Side-chain replacements in a minibinder against a deaminase

The target was 2-iminobutanoate/2-iminopropanoate deaminase.

Target sequence: MKLIYTDQAPAAVGPYSQAVQLSNGFLYISGQLGFDPKTMVLGTDIQTQASQVLANINAILIAANYNKNNVVKTTILLKDINDFSVVNEVYETFFGLHKPARSTFAVKDLPKAGLVEIEIIAFK

Starting binder sequence: SKKRRPMLSLSKDKDGRLTAKPLGVVGGPLTEKDRKFYEELIKNAPKMTEEDVKEFTRKYIERN

Modelled complex:
């Protein structure tokens, strides 16, 4: 089991790793919020946060020697279900023709007052 | 080694002006320099863009 770290994504601010890689080829990426990894600023709007979430995920994939086409499952957590269409557009642009299995649902609250959080399972 | 960075979130009021909310500091306890940074940021945020806030924060991180 290998713990993944990169300074190109927000540092873990608690008792967790950015990702955990198993020897069998699975990679589990912790749920990412839309913090800019350089400044730790969380932007004002859902489109900005969703774009940053996916950029953070991509940085972690790269650090583990995976890419977005290795993603097999996404879980999208929303503060407000009405943000689904905006998040879906950003998500589609990020994945292009790749279509991982997906769950999407609204939650009562996200950490640090985030509007969107996405966790990832990848395999290769 | 951990780098100390202030965390913050941005929102807009109904007039479209930025407000900044401190979220604590990554990598250590809040210092007096951090308090002054937040105080200046909160005071000036309504006159700033999001990019202005990022640049202001980036400069603070580089100095400290």
């Amino acid at each position: 089991m290998k713990l993944i770290y990169t300074d190109q994504a927000p540092a873990a601010v608690g008792p967790y790793s950015q990702a955990v890689q198993l020897s069998n080829g699975f990679l589990y990426i912790s749920g990412q919020l839309g913090f800019d990894p350089k400044t730790m600023v969380l932007g004002t709007d859902i489109q900005t946060q969703a774009s940053q979430v996916l950029a953070n995920i991509n940085a972690i994939l790269i650090a583990a020697n995976y890419n977005k086409n290795n993603v097999v499952k996404t879980t999208i957590l929303l503060k407000d279900i009405n943000d689904f269409s905006v998040v879906n557009e950003v998500y589609e642009t990020f994945f292009g023709l790749h279509k991982p299995a997906r769950s999407t649902f609204a939650v009562k609250d996200l950490p640090k007052a985030g509007l969107v959080e996405i966790e990832i399972i990848a395999f290769k | 080694s951990k780098k100390r960075r202030p965390m913050l979130s941005l929102s807009k009021d109904k007039d479209g002006r930025l407000t900044a909310k401190p979220l604590g500091v990554v990598g250590g306890p809040l210092t007096e320099k951090d308090r002054k940074f937040y105080e200046e940021l909160i005071k000036n945020a309504p006159k700033m863009t999001e990019e202005d806030v990022k640049e202001f924060t980036r400069k603070y991180i580089e100095r400290n």

No experimental measurements were used, so all structures and binding effects are computational predictions.

The first step introduced S9A/E50D into the binder, and predicted affinity improved. In the binder's first strand, A9 lay against the target's L42 as serine had, and losing the hydroxyl may have suited that greasy neighbor. In the second helix, the shorter D50 kept glutamate's hydrogen bonds to the target's T44, still near the like-charged D45. The binder's L10 also gained contact with the target's G43. Neither replacement could be credited alone, and the pair became the baseline.

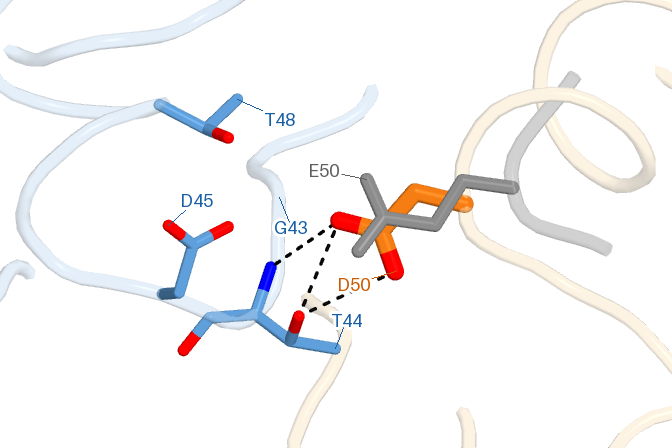
E50D beside the target's G43, T44, D45 and T48, with the old side chain gray, the new one orange and target residues blue. In every panel, a dashed line is a polar contact in that particular model; the text counts only contacts that most of the models share.

With S11L/T57Y, the binder was expected to bind far more weakly than the baseline. Strand position 11 only grazed the target's T44 as either residue. On the second helix, Y57 kept threonine's contacts with the target's T39 and V41 and added a hydrogen bond to the T39 backbone. However, the binder's M7 lost the target's K112, and D50 no longer packed against T44. The bulky ring may have shifted the fit. Both replacements were dropped.

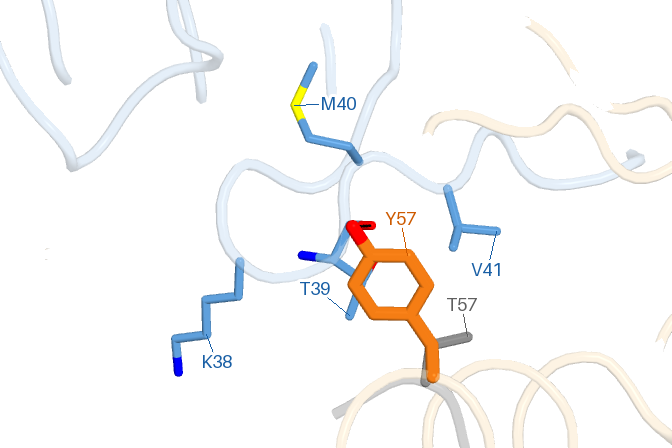
T57Y with the target's K38, T39, M40 and V41.

Given P6R/A9L, modelled binding dropped sharply. In the first strand, P6 had only brushed the target's T39 and M40, while A9 had rested on L42. The variant could not be placed reliably, so its contacts were unknown. Leucine may have been too large for a spot that had held serine and alanine, though the arginine could also have been responsible.

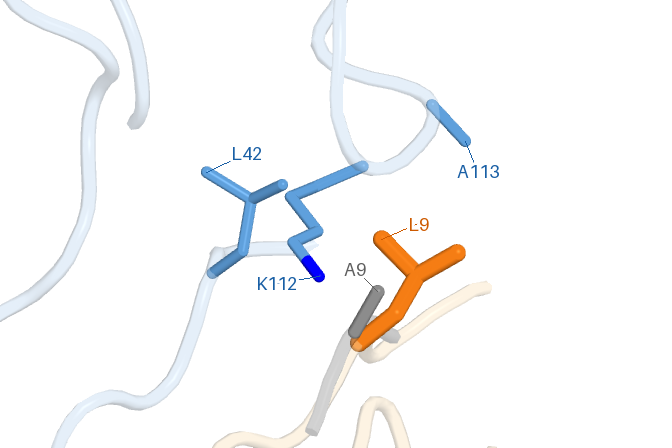
A9L near the target's L42, K112 and A113.

With L18F/D50S, computed affinity fell steeply. L18, in the binder's second strand, had touched the target's T44, the same residue to which D50 was hydrogen-bonded. No dependable complex emerged. Serine probably lacked the reach of an acidic side chain, and phenylalanine may have crowded the same spot, so the baseline stood.

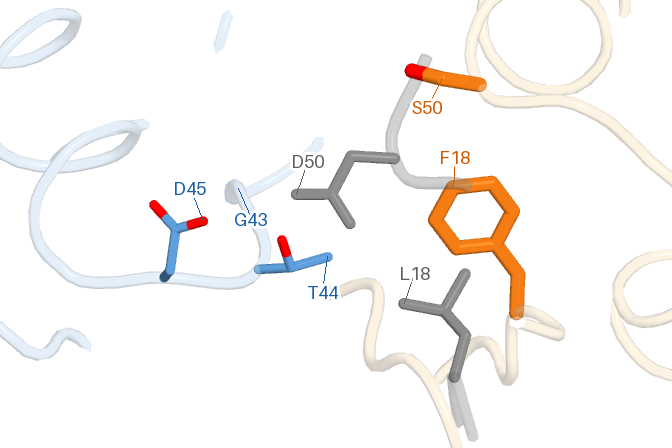
L18F/D50S around the target's G43, T44 and D45.

R5D/M7F made the binder far inferior to the baseline in predicted binding. In the first strand, R5 had hydrogen-bonded to the backbone of the target's P37 and leaned on M40, while M7 had nestled among F35, M40 and K112. The new binding arrangement was uncertain. Aspartate cannot donate arginine's hydrogen bonds, and a rigid ring may not have fitted where flexible methionine did.

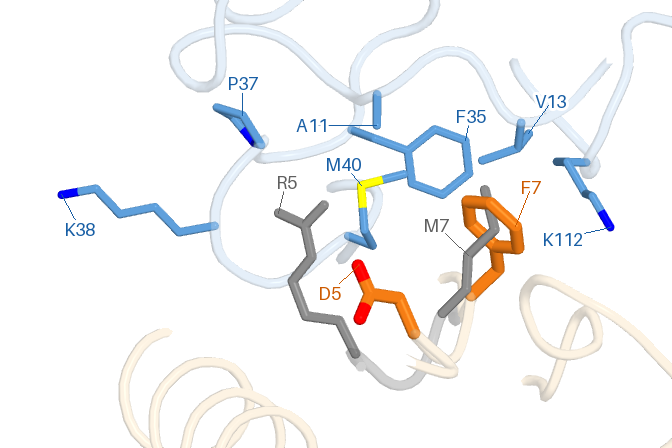
R5D/M7F among the target's V13, F35, P37, M40 and K112.

The next step tried L23M/T57I, and predicted affinity rose. In the second strand, M23 gave up leucine's contact with the target's F35, stayed against K112 and formed a hydrogen bond to it through its own backbone. I57 kept the target's T39 but lost V41. The binder's R5 switched its hydrogen bond from the target's P37 to K38, while L8 and L10 lost touch with V41 and G43, respectively. These mixed changes gave no clear explanation, though methionine's flexibility may have let the strand settle. The pair was carried forward.

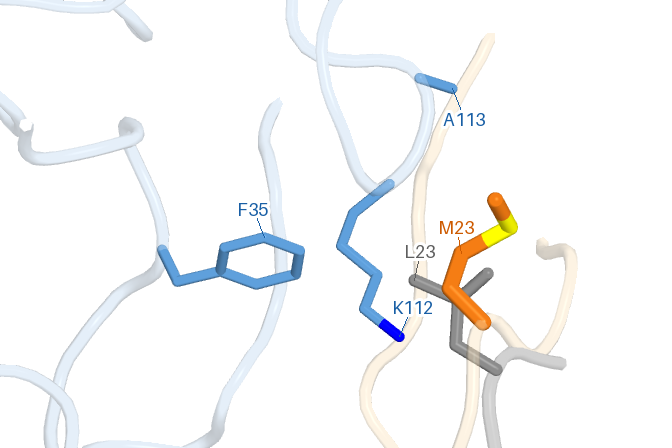
L23M beside the target's F35, K112 and A113.

With D13N/F56K, the binder was expected to track the baseline closely. Neither position 13 in the first strand nor position 56 in the second helix contacted the target consistently, before or after. That probably explained why changes of charge mattered so little. The baseline was retained.

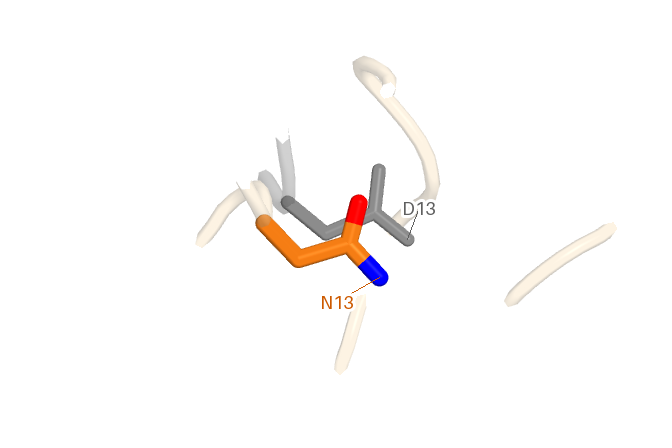
D13N, with no target residue close enough to be drawn.

Given P6L/D13N, modelled binding rose. L6 only skimmed the target's T39 and M40, as proline had, and N13 remained without a stable contact. The binder's neighboring R5, however, now hydrogen-bonded to the backbones of both P37 and K38 on the target. Proline lacks a backbone NH and fits strands poorly, so its removal may have helped, although it was never tested alone. Both replacements joined the baseline.

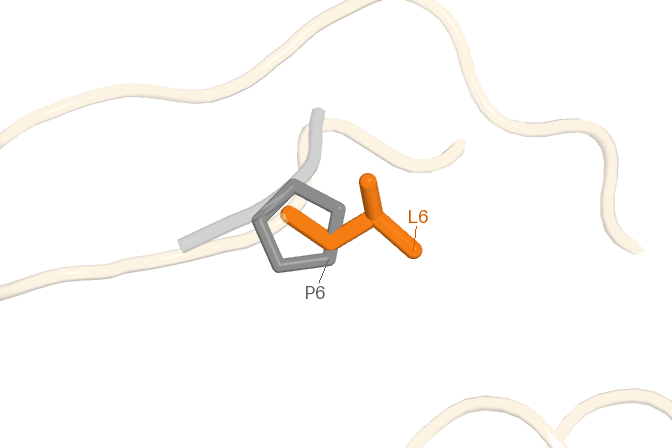
P6L, with no target residue near enough to be shown.

With R5T/L8A, computed affinity fell a long way. T5 still touched the target's M40, but traded the hydrogen bonds to P37 and K38 for one to the T39 backbone. A8 preserved leucine's backbone pairing with the target's M40 and L42. On the helix, the binder's I57 lost the target's T39, while V53 gained V41 and K54 formed a salt bridge with D36. Those gains evidently did not make up for shortening the two strand side chains, and the variant was set aside.

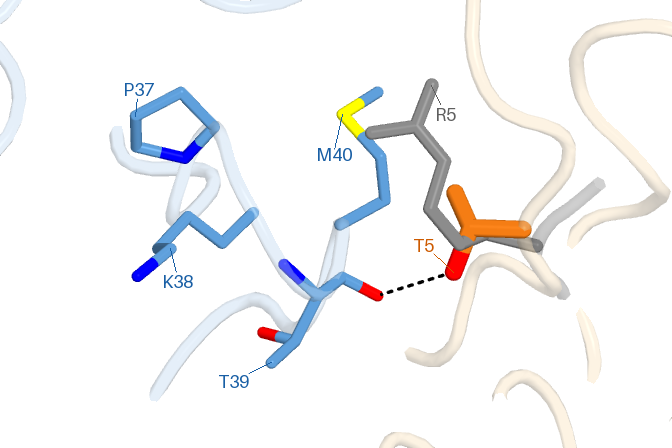
R5T with the target's P37, K38, T39 and M40.

M7I/P22F left the binder far behind the baseline in predicted binding. M7 had by then been touching the target's V13, F35, M40 and K112, whereas P22 in the second strand had no lasting contact. No trustworthy complex was obtained. Isoleucine, branched near the backbone, may have lacked methionine's reach, or losing the proline may have disturbed the binder's fold.

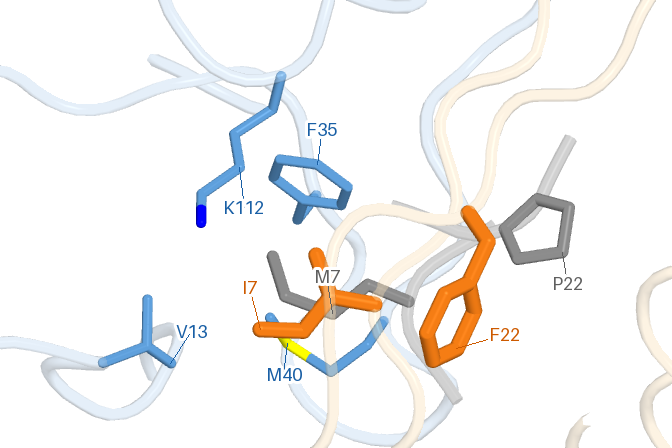
M7I/P22F, shown with the target's V13, F35, M40 and K112.

The following step introduced R5I/L10F, and predicted affinity worsened greatly. L10 had rested on the target's V41 while pairing its backbone with L42. The variant's position on the target was unresolved. Isoleucine could not supply the side-chain hydrogen bonds of R5, and phenylalanine may have pushed the paired strands apart.

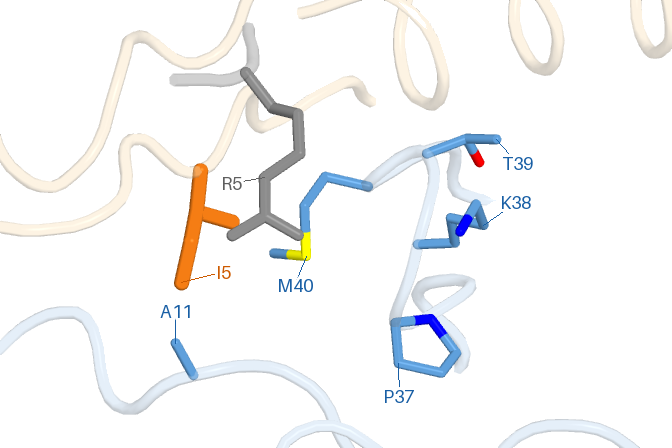
R5I near the target's P37, K38 and M40, with the variant laid onto the earlier design's pose.

With L8T/L10V, the binder was expected to underperform the baseline by a wide margin. Both leucines had lain in the stretch that paired with the target's backbone at M40 and L42. Threonine and valine generally suit strands, yet no reliable binding arrangement was found. The leucines' greater nonpolar bulk may have been needed to support this stretch.

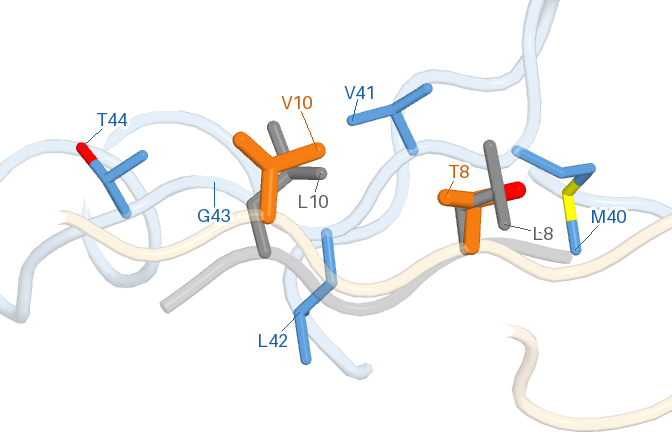
L8T/L10V along the target's M40, V41, L42 and G43.

Given R5H/I57Q, modelled binding dropped heavily. H5 still lay on the target's M40 but lost the hydrogen bonds to P37 and K38, probably because histidine is shorter than arginine. Q57 exchanged isoleucine's packing on the target's T39 for a hydrogen bond to its backbone. As with tyrosine there, a new hydrogen bond did not rescue the variant.

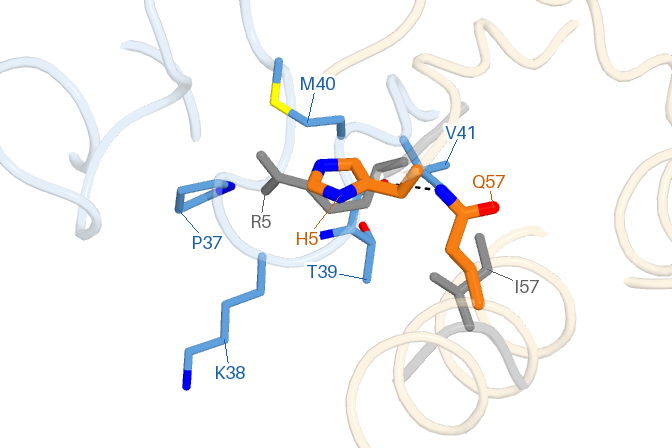
R5H/I57Q with the target's P37, K38, T39 and M40.

With L6A/D50E, computed affinity stayed about where it was. A6 made the same glancing contact with the target's T39 and M40 as leucine, suggesting that bulk was unnecessary there. E50 kept the hydrogen bonds to the target's T44, packed against G43 instead of T44 and was no longer close to D45. Easing that like-charge approach brought no evident net gain, and the baseline stayed.

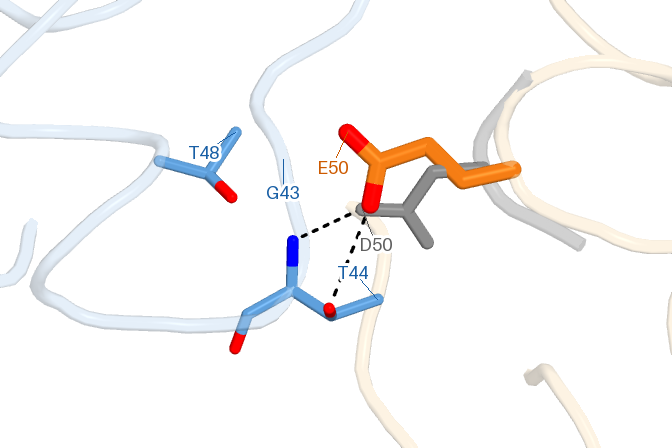
D50E beside the target's G43, T44 and T48.

D50E/I57T put the binder on par with the baseline in predicted binding. E50 again hydrogen-bonded to the target's T44, this time touching G43 and T44 and remaining near D45. T57 added the target's V41 to isoleucine's contact with T39. Elsewhere, the binder's S1 and I61 gained the target's Y5 and T39, respectively, while R5 lost K38 and K54 lost V41. The changes seemed to cancel, and the pair was not adopted. Since both starting residues were tolerated, S9A and L23M may have mattered more than their partners in the earlier gains.

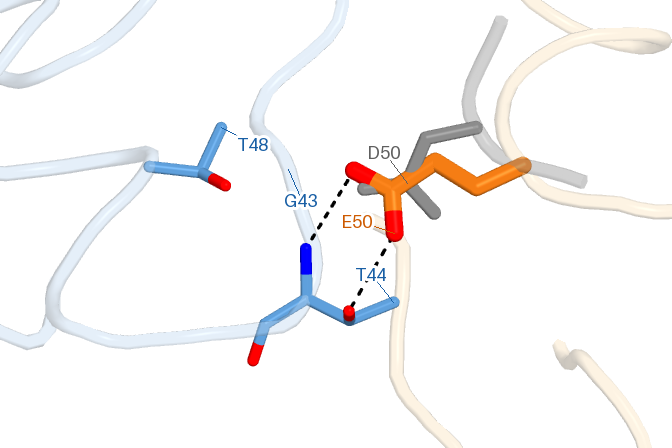
D50E with the target's G43, T44 and T48.

Another step tested R5E/L8Y, and predicted affinity worsened severely, leaving no credible complex. Glutamate put a negative charge where R5 had bonded to the target's P37 and K38 backbone, presumably at carbonyl oxygens that favor a donor. Tyrosine added a large ring at position 8, where the binder's backbone had paired with the target's M40 and L42. Either could have been disruptive.

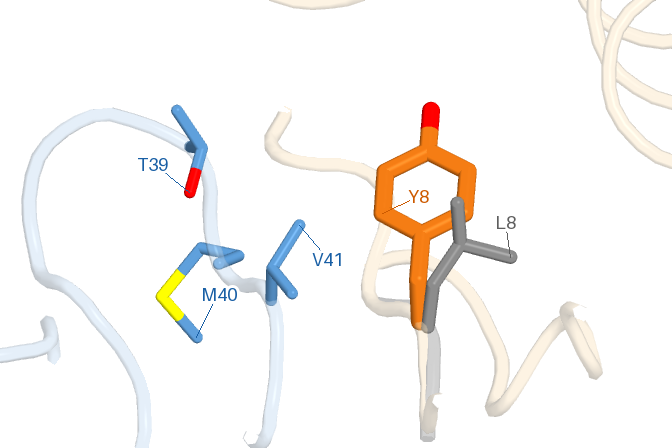
L8Y near the target's T39, M40 and V41.

With A9V/L10V, the binder was expected to fall far short of the baseline, and it could not be placed with confidence. A9 had sat against the target's L42, and L10 against V41. Valine may have been too bulky at the first position and too short at the second, in keeping with the earlier variants containing A9L and L10V.

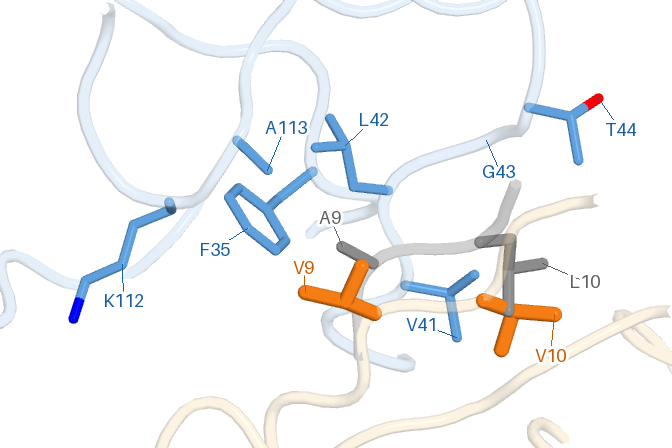
A9V/L10V near the target's V41, L42 and G43, with the variant overlaid on the earlier design's pose.

Given M7W/K54H, modelled binding dropped markedly, and the new contacts could not be determined. Tryptophan may have overfilled the space that M7 had occupied among the target's V13, F35, M40 and K112. On the helix, histidine replaced a lysine that had lain against the target's V41, which could also have contributed.

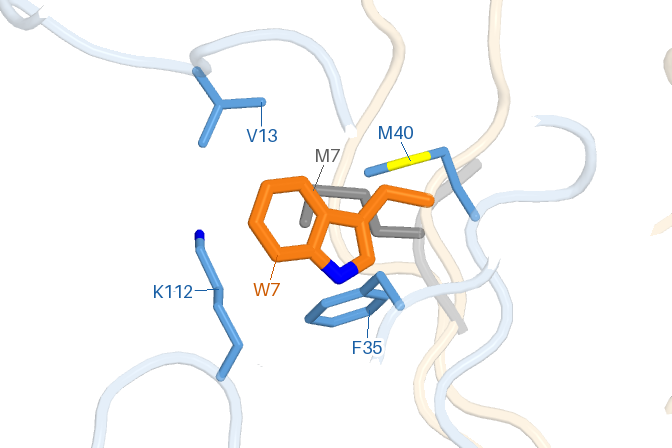
M7W among the target's V13, F35, M40 and K112, with the variant superimposed on the earlier design's pose.

With L6V/L10M, computed affinity fell substantially, and no convincing complex formed. L6 had scarcely met the target, whereas L10 had covered the target's V41 and paired with L42. Methionine is similarly nonpolar but unbranched, so leucine's shape may have mattered, although L6V could not be excluded as the cause. The baseline was kept.

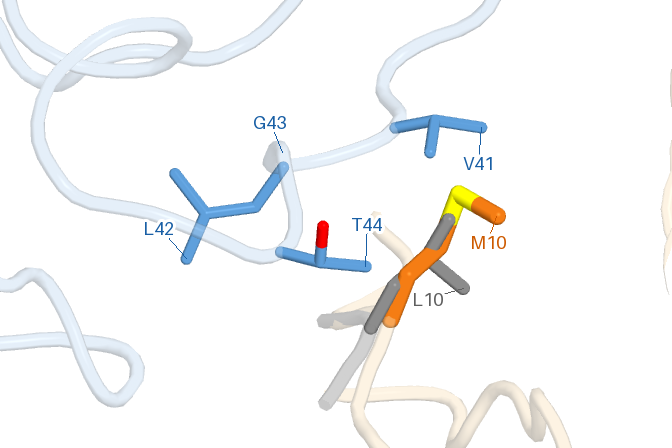
L10M beside the target's V41, L42, G43 and T44.

The best design was the baseline set in the eighth step, carrying P6L/S9A/D13N/L23M/E50D/T57I. It was predicted to bind far better than the starting binder, with a confidently modelled interface.

Final binder sequence: SKKRRLMLALSKNKDGRLTAKPMGVVGGPLTEKDRKFYEELIKNAPKMTDEDVKEFIRKYIERN

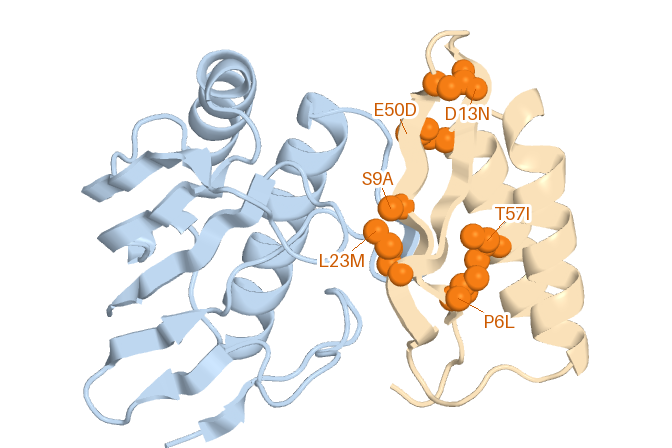
The whole final complex, with the target pale blue, the binder pale orange and side chains that differ from the start as orange spheres.

Against this target, the predictions favor a binder strand that pairs with the target's M40 to L42 through positions 8 and 10. They favor leucine at both, a small residue at 9 against the target's L42, and flexible methionine at 7 among V13, F35, M40 and K112. At binder position 5 they favor arginine, a long, positive hydrogen-bond donor that reaches the target's P37 and K38 backbone. Around this strand, the favored binder residues are methionine at 23 beside the target's K112, either acidic residue at 50 to bond with T44, and compact isoleucine or threonine at 57 against T39. Positions 13 and 56 appear tolerant, and position 6 accepted leucine or alanine.

The predictions argue against replacing the binder's R5, putting rings or beta-branched residues at 7 to 10, enlarging 9, shortening 50 to serine, or placing long polar side chains at 57. Because replacements came in pairs, these preferences are inferences, best supported at positions 5, 7, 8 and 10, where several different replacements each accompanied a large predicted loss.